An antibody Fv against a winged helix-turn-helix protein

The target was a winged helix-turn-helix domain-containing protein from Bacteroidota.

Target sequence: MITEKLKNDVRTVLATLEEEGMMSVGELVYYTNLEEQDIMQVLAWLNEEKKVYLSSEKKRDCHVMLIY

Starting Fv, with its heavy (H:) and light (L:) chains each numbered sequentially: VH: EVQLQQSGAELVKPGASVKLSCKASGYTFTKYRMYWVKQRPGQGPEWIGEINPRRGRTKFNEKFKSKATLTVDKSSSTAYIQLSSLTSEDSAVYYCSSPLIYNDDDEYEGYWGQGTTLTVSS VL: DVVMTQTPKFLLVSAGDRVTITCKASQSVSDYVAWYQQKPGQSPKLLIYYASDRYTGVPDRFTGSGYGTDFTFTISAVQAEDLAVYFCQQGYYAPITFGGGTKLEIK

The predicted pose of the binder on its target:
């Protein structure tokens, strides 16, 4: 179960990753204009759903890519 | 090791066009965005725009949108910037940069080319 | 565009002096600020990212601080090899923008 905001943020992040490929958390903030906290919530949800690969548990050194 | 090797200095006349190159080696070219930066003496650098070699997506600083064209050649791992309708205001050093390349230890590293000096002179 | 106002434009100091350079952003950029060193005839080199994190191999005499709009870069004891132009960069809002630079000269 996800909130309407989380649902919209998930859609935004997924679209960005699909277009750009691998991205860092900082790049996701820059490209999406979402707050870093919101990005981290999206990534936590996507990681739990096994939709993304995260290179590190550390938030700022982490890079993200889609799992297909 | 990662290298961004830029083409040599250019001396061109006003009104002409020029194409500068940036050859990447030591990493997977299509995984990382390439930025272009203009720097005039005594002024701060200006970000011109970027290209993602993955699908060729470009994004520009609005100031440069009609001046610059960005392309890549995936087979040679080379990025290009073409500057049109040159004036003396285009005289500068132009850098390519790839600021977020992962190394083998999953750490980000940033790289800059050595720069290409463009002189626009009558 | 976010304007990064960097001061001072010039510094002439003696070896061993403490140097302070500031950048003020026209709107909050969180801590998404980097500091670069550019020696004569060379490309820029990253010294500080995320306002205060030192890049790998950067000596500890180089420090950064700040959040929001006000950012400070400090060299605690200047050495002769620190002769360079220094500039800040924000990476929070598109387009990426840079400060005007500070030329550091040593007597």
């Amino acid at each position: 179960m996800i909130t309407e905001k989380l649902k919209n943020d998930v859609r935004t992040v997924l679209a960005t990753l699909e277009e750009e490929g691998m991205m860092s958390v900082g790049e996701l903030v820059y490209y999406t204009n979402l707050e870093e906290q919101d990005i981290m919530q999206v990534l936590a949800w996507l990681n739990e759903e096994k939709k993304v690969y995260l290179s590190s548990e550390k938030k700022r050194d982490c890079h993200v890519m889609l799992i297909y | 090791e990662v290298q961004l090797q830029q083409s040599g200095a250019e001396l061109v006349k006003p009104g002409a066009s020029v194409k500068l190159s940036c050859k990447a080696s030591g990493y997977t070219f299509t995984k990382y965005r390439m930025y272009w930066v203009k720097q005039r003496p005594g002024q701060g650098p200006e970000w011109i725009g970027e290209i993602n070699p993955r699908r060729g997506r470009t994004k520009f600083n609005e100031k440069f949108k009609s001046k610059a064209t960005l392309t890549v050649d995936k087979s040679s791992s080379t990025a290009y910037i073409q500057l049109s309708s040159l004036t003396s205001e285009d005289s500068a050093v132009y850098y390519c940069s790839s600021p977020l390349i992962y190394n083998d230890d999953d750490e980000y590293e940033g790289y800059w080319g050595q720069g290409t000096t463009l002189t626009v002179s009558s | 565009d976010v304007v990064m106002t960097q001061t001072p434009k010039f510094l002439l100091v003696s070896a061993g002096d403490r140097v302070t350079i500031t950048c003020k952003a026209s709107q909050s950029v969180s801590d998404y600020v980097a500091w670069y060193q550019q020696k004569p005839g060379q490309s820029p080199k990253l010294l500080i990212y995320y306002a205060s994190d030192r890049y790998t191999g950067v000596p500890d005499r180089f420090t950064g601080s700040g959040y929001g709009t006000d950012f400070t870069f400090t060299i605690s004891a200047v050495q002769a090899e620190d002769l360079a132009v220094y500039f800040c960069q924000q990476g929070y809002y598109a387009p990426i923008t840079f400060g005007g630079g500070t030329k550091l000269e040593i007597k």

All structures here were computed rather than measured, so every effect on binding is a prediction.

1. The model suggested that H:R33->G left affinity far lower than in the starting design. This CDR-H1 arginine had formed salt bridges with target E20 and E27 and hydrogen bonds to the backbone of E20 and M22. The glycine variant could not be placed reliably on the target, probably because it had lost a side chain that both countered the acidic surface and gripped its backbone.

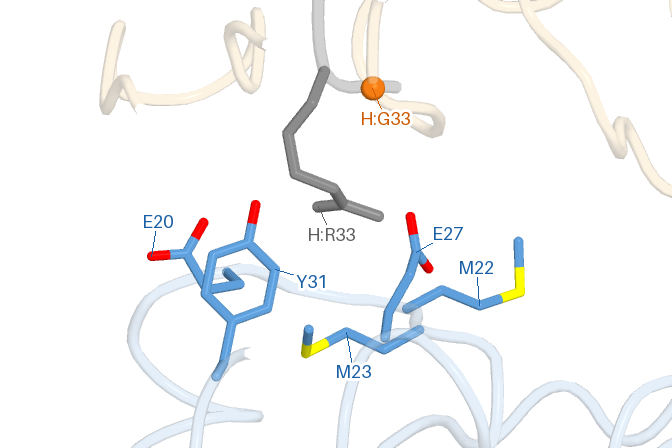
H:R33->G beside target E20, M22, M23, E27 and Y31, with the old side chain in gray, the new in orange and target residues in blue. In every panel, a dashed line is a polar contact in that particular model; some don't hold up in repeat predictions, and the text doesn't count them.

2. For this binder, H:R54->D was predicted to hinder binding severely. The CDR-H2 arginine had hydrogen-bonded to the backbone of target E18 and E19 and rested against G21. No dependable complex emerged with aspartate, whose short side chain cannot donate those bonds and would presumably be repelled by the run of glutamates from E18 to E20.

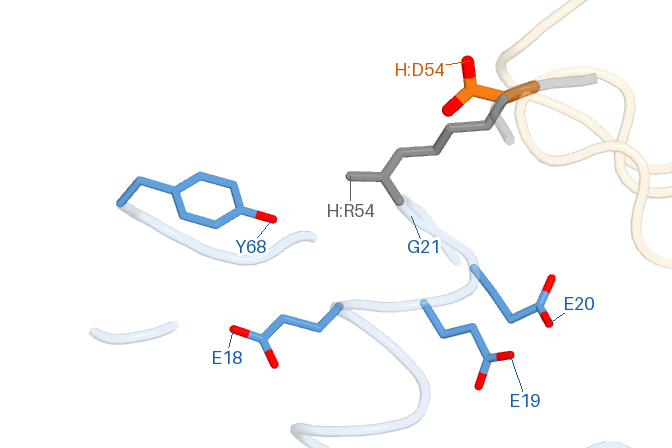
H:R54->D with target E18, E19, E20 and G21.

3. The thing to know about L:Y32->E with L:Y50->M is that the pair greatly weakened the modeled interaction. In CDR-L1, L:Y32 had lain against target V29 and hydrogen-bonded to E36, while L:Y50 in CDR-L2 had leaned on R60. The variant's binding mode was uncertain. A carboxylate facing E36 and the loss of two aromatic surfaces were both plausible costs, but they could not be separated.

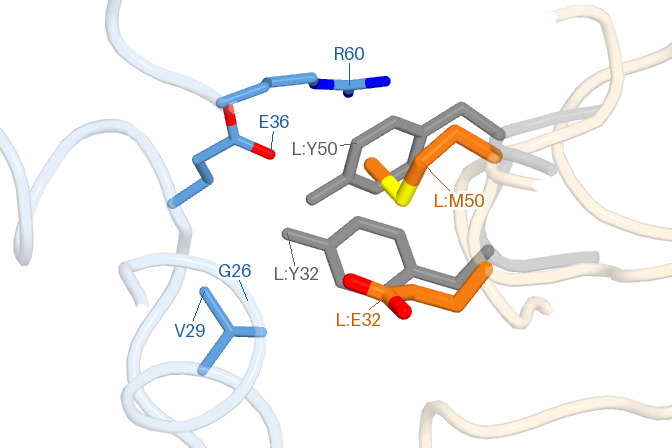
L:Y32->E and L:Y50->M, laid onto the earlier pose, near target V29, E36 and R60.

4. For the H:I101->M variant, the predicted strength of binding grew, and it became the current lead. Neither residue at this CDR-H3 position kept a steady contact with the target. Nearby, H:Y102 gained packing on target S55, H:D106 met K59 and L:Y50 hydrogen-bonded to D61, while H:L100 lost its packing on E27. The more flexible methionine may have helped indirectly by letting the loop settle differently.

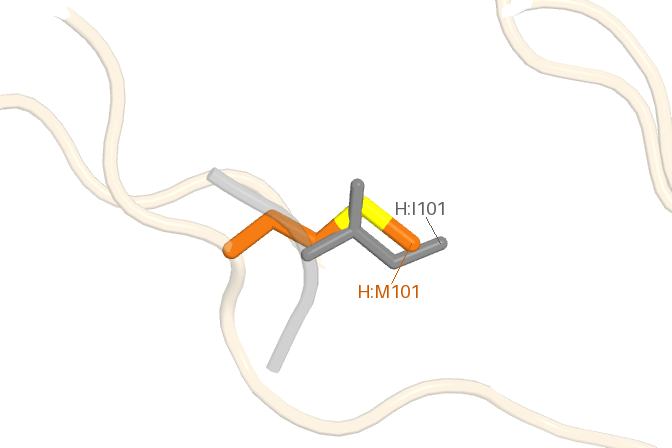
H:I101->M, with no target residue close enough to be drawn.

5. The model suggested that H:N103->P left affinity lower than the current lead's. The CDR-H3 asparagine had made no lasting target contact, whereas proline touched target M22 and hydrogen-bonded through its backbone to S55. However, H:Y102 lost its packing on S55, and hydrogen bonds from H:D106 to K59 and from H:Y108 to D61 disappeared. Proline's restricted backbone may have gained local contacts at the expense of the surrounding loop.

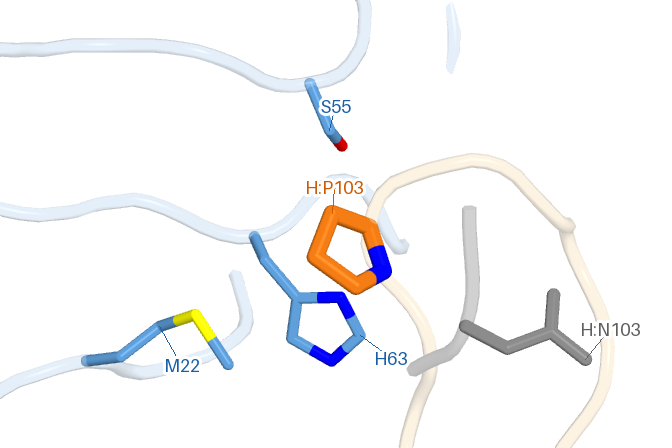
H:N103->P with target M22, S55 and H63, the old binder laid onto the new pose.

6. H:P99->A was also predicted to hinder binding. This proline near the base of CDR-H3 had only grazed target E27, and alanine made no consistent contact. The same three contacts of H:Y102, H:D106 and H:Y108 were lost as in round 5, suggesting that here the ring's rigidity helped position the loop.

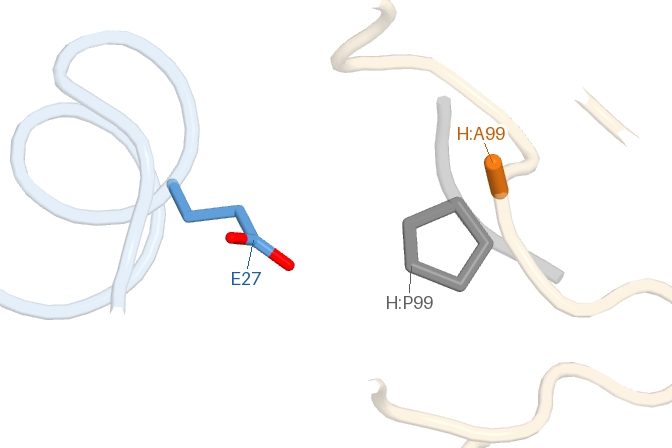
H:P99->A beside target E27.

7. The thing to know about H:Y102->R is that it sharply weakened the computed interaction. The CDR-H3 tyrosine had rested on target S55 and H63, and with arginine the model found no convincing complex. Although much of the site was acidic, this part lay near target K59, and it probably suited a neutral ring better than another positive charge.

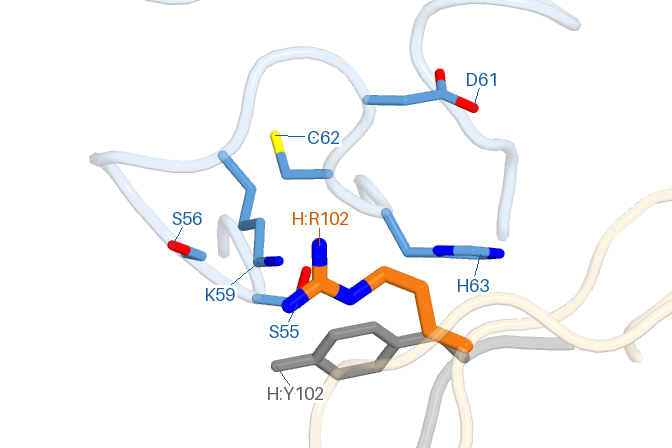
H:Y102->R, laid onto the earlier pose, among target S55, K59, D61 and H63.

8. For the H:L100->F variant, the predicted strength of binding stayed about the same, and the current lead was kept. Leucine in CDR-H3 had just brushed target H63, while phenylalanine packed against E27. New contacts included a salt bridge from H:R33 to E20 and hydrogen bonds from H:Y35 to Y31 and from H:D105 to K59, but H:Y102 left S55 and H:Y108 lost its bond to D61. The gains and losses apparently canceled.

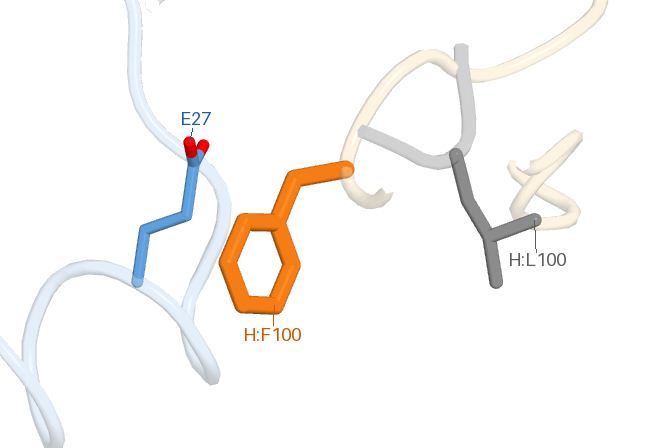
H:L100->F beside target E27.

9. The model suggested that H:R33->K left affinity far below the current lead's. There the arginine had bridged to target E27, hydrogen-bonded to the backbone of E20 and M22, and packed against M23 and Y31. Lysine kept the charge yet yielded no trustworthy pose. Taken with round 1, this implied that the site needed arginine's flat guanidinium group, which can donate several hydrogen bonds at once.

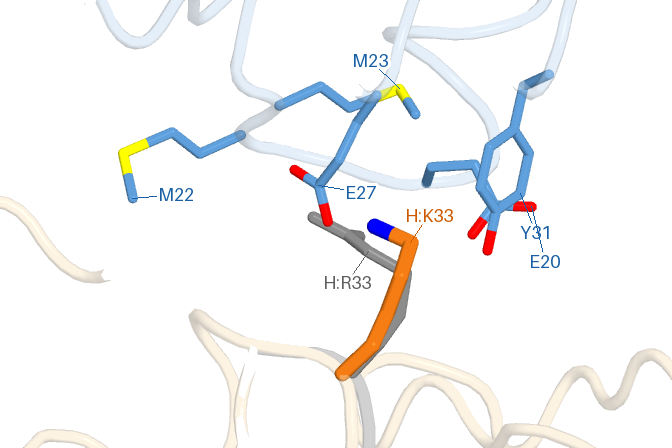
H:R33->K with target E20, M22, M23, E27 and Y31.

10. For this binder, H:R33->Y with L:Y32->Q was predicted to hinder binding greatly. H:R33 had held the contacts just described, and L:Y32 had covered target G26 and V29 while hydrogen-bonding to E36. The variant could not be positioned with confidence. Tyrosine cannot form arginine's salt bridge and glutamine lacks a ring for packing, so either replacement could have contributed.

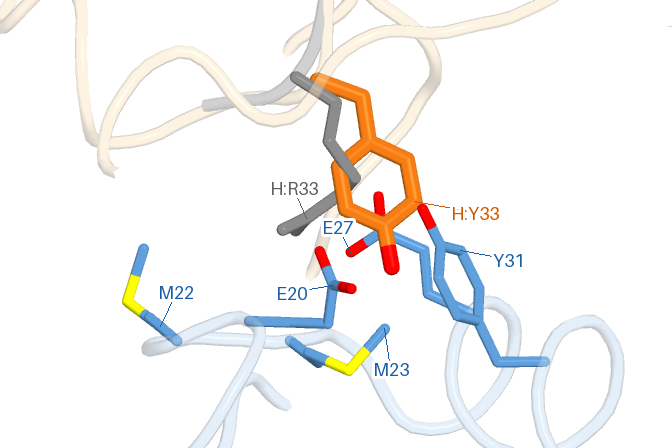
H:R33->Y, laid onto the earlier pose, among target E20, M22, M23, E27 and Y31.

11. The thing to know about L:P95->V is that it weakened the modeled interaction drastically. The CDR-L3 proline had made only glancing contact with target Y30, yet valine left the binding mode unresolved. So small a contact did not explain the result. Proline here often adopts a cis peptide bond in kappa light chains, so the loop's shape may have depended on it.

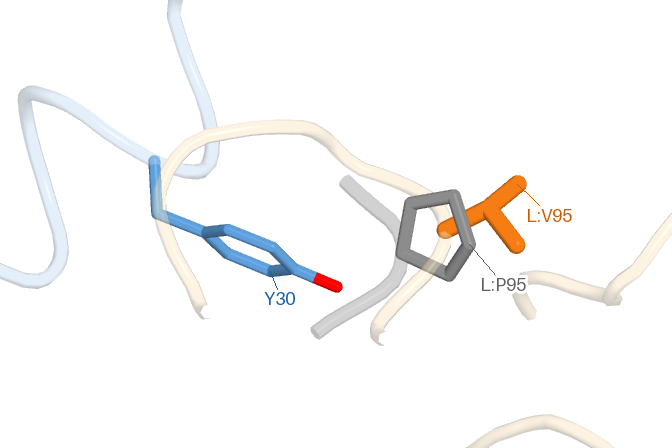
L:P95->V beside target Y30.

12. For the variant combining L:Y93->R and L:I96->L, both in CDR-L3, the predicted strength of binding grew, and it became the current lead, retaining H:M101. L:Y93 had scarcely reached target Y30 and N33, whereas arginine packed on N33, hydrogen-bonded to its backbone and formed a salt bridge with E35. L:L96 kept isoleucine's packing on Y30 but lost the backbone hydrogen bond to it. Elsewhere, H:R33 traded its bond to the E20 backbone for a salt bridge with that residue, and H:Y32 met H63, while the H:Y102 contact with S55 and the L:Y50 bond to D61 lapsed. Pairing a positive charge with E35 was an appealing explanation, but neither replacement was tested alone.

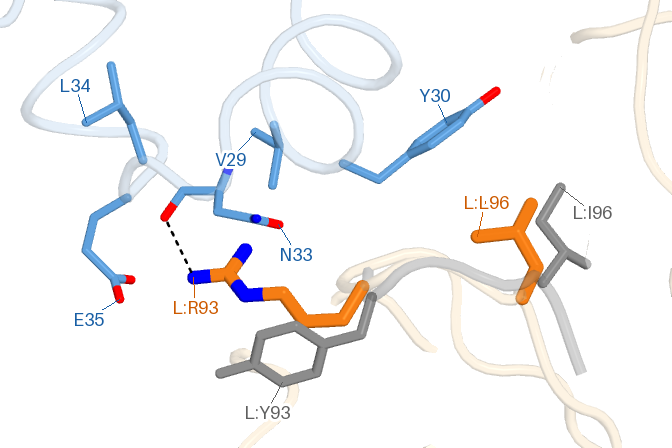
L:Y93->R and L:I96->L with target Y30, N33, L34 and E35.

13. The model suggested that H:N52->D with L:Y50->H left affinity far lower than the current lead's. The CDR-H2 asparagine had hydrogen-bonded to both the side chain and backbone of target E20. Aspartate instead put a negative charge beside that glutamate, and H:R33 lost its salt bridge to it. Histidine at L:50 kept tyrosine's packing on R60 and added a hydrogen bond there, but no longer covered D61. Repulsion at E20 seemed the likelier cost, though the pairing left that unproven.

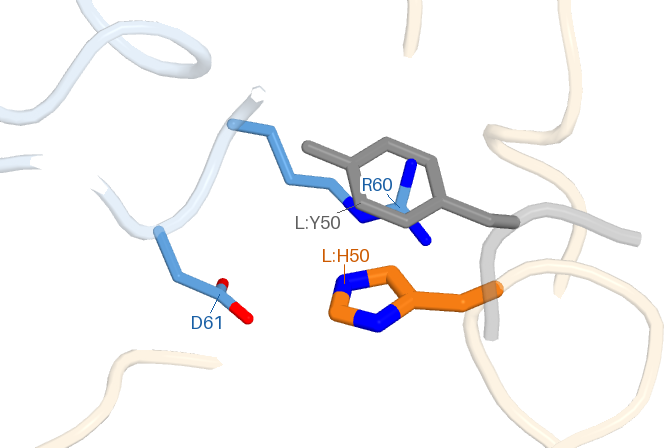
L:Y50->H beside target R60 and D61.

14. Tried again on the current lead, H:N103->P was predicted to hinder binding severely. This time neither asparagine nor proline engaged the target steadily. H:R33 regained its bond to the E20 backbone and H:R55 bridged to E18, but H:R33 lost packing on M23 and E27, and H:Y32 left H63. The effect looked indirect, perhaps again arising from a constrained CDR-H3.

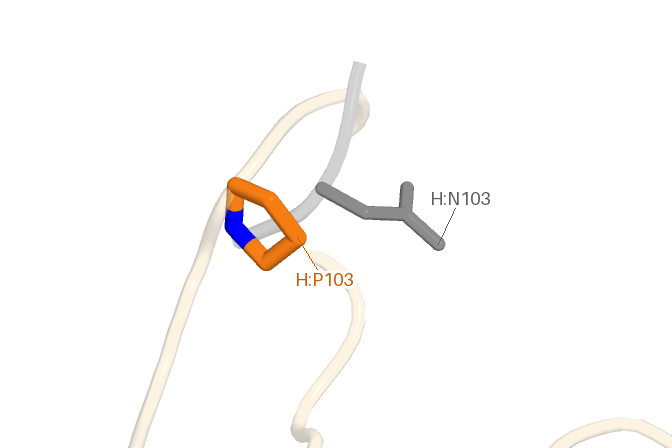
H:N103->P, the old binder laid onto the new pose, with no target residue close enough to be drawn.

15. The thing to know about H:T28->D is that it strengthened the computed interaction, and it joined the earlier retained replacements in the current lead. Neither threonine nor aspartate at this CDR-H1 position had a persistent target contact, and no contacts changed elsewhere. The contacts therefore offered no explanation for the gain.

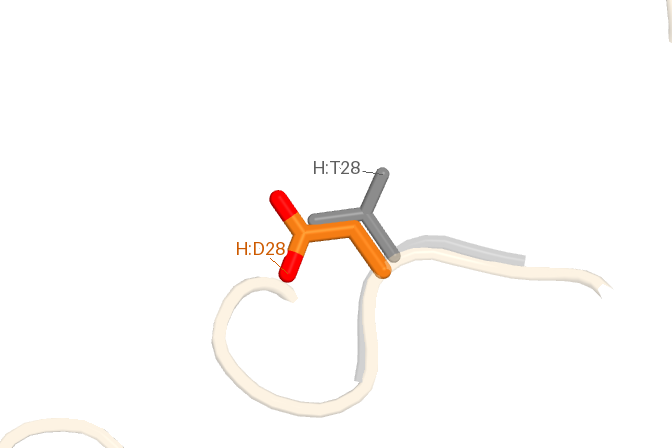
H:T28->D, with no target residue close enough to be drawn.

16. For the H:N103->P variant of this lead, the predicted strength of binding shrank. Asparagine had again stayed clear of the target, and proline only skimmed H63. Hydrogen bonds appeared from H:R33 to E20, H:Y35 to Y30 and H:R54 to E18, but H:R33 lost its bond to Y31, H:Y102 came off K59 and L:Y92 lost packing on E35. The contacts shifted differently in each background, so an unsuitable loop conformation was the most plausible common cause.

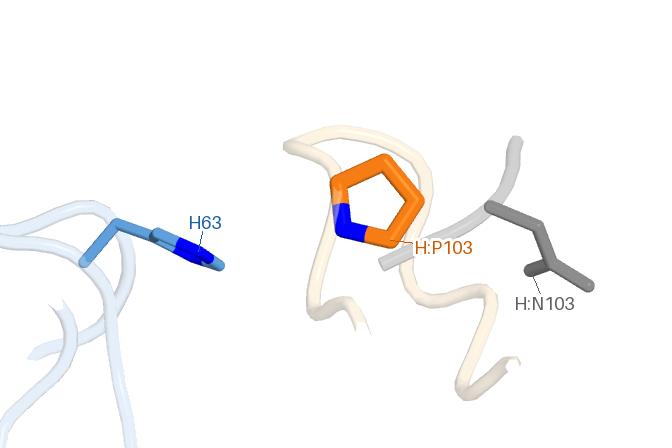
H:N103->P beside target H63, the old binder laid onto the new pose.

The best design was the lead from round 15, carrying H:T28->D, H:I101->M, L:Y93->R and L:I96->L. Its interface was modeled with confidence, and it was predicted to bind far better than the starting design.

Final sequence: VH: EVQLQQSGAELVKPGASVKLSCKASGYDFTKYRMYWVKQRPGQGPEWIGEINPRRGRTKFNEKFKSKATLTVDKSSSTAYIQLSSLTSEDSAVYYCSSPLMYNDDDEYEGYWGQGTTLTVSS VL: DVVMTQTPKFLLVSAGDRVTITCKASQSVSDYVAWYQQKPGQSPKLLIYYASDRYTGVPDRFTGSGYGTDFTFTISAVQAEDLAVYFCQQGYRAPLTFGGGTKLEIK

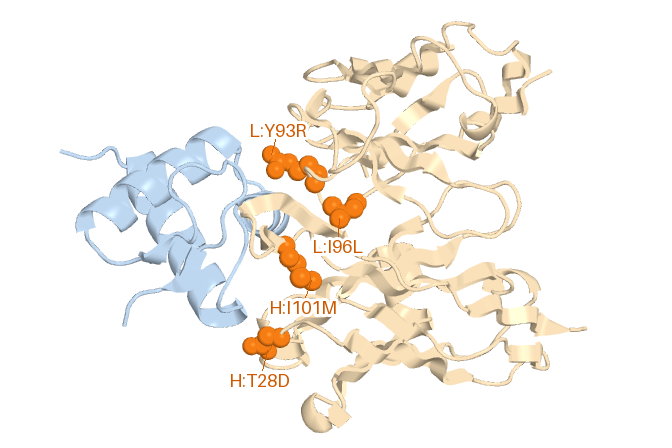
The final complex, with the target in pale blue, the binder in pale orange and the side chains that differ from the start as orange spheres.

The predictions favored meeting this target's acidic stretch with arginines and neutral hydrogen-bond donors. H:R33 was the clearest requirement, bridging target E20 and E27 and binding the M22 backbone, and even lysine did not substitute. H:N52 hydrogen-bonded to E20, H:R54 lay against E20 and G21, and H:R57 paired with E19 and E20. On the light chain, L:R93 paired with E35, although its benefit was seen only alongside L:L96, which packed on Y30.

Elsewhere the models favored keeping the tyrosines: L:Y32 and L:Y92 against target V29, E35 and E36, and L:Y50, H:Y102 and H:Y108 along the stretch from K59 to D61. Of these, only H:Y102 was tested alone. Positions with little or no target contact mattered too, with proline preferred at H:99 and L:95, methionine at H:101 and aspartate at H:28. The predictions argued against acidic side chains facing E18 to E20, arginine at H:102 and proline at H:103.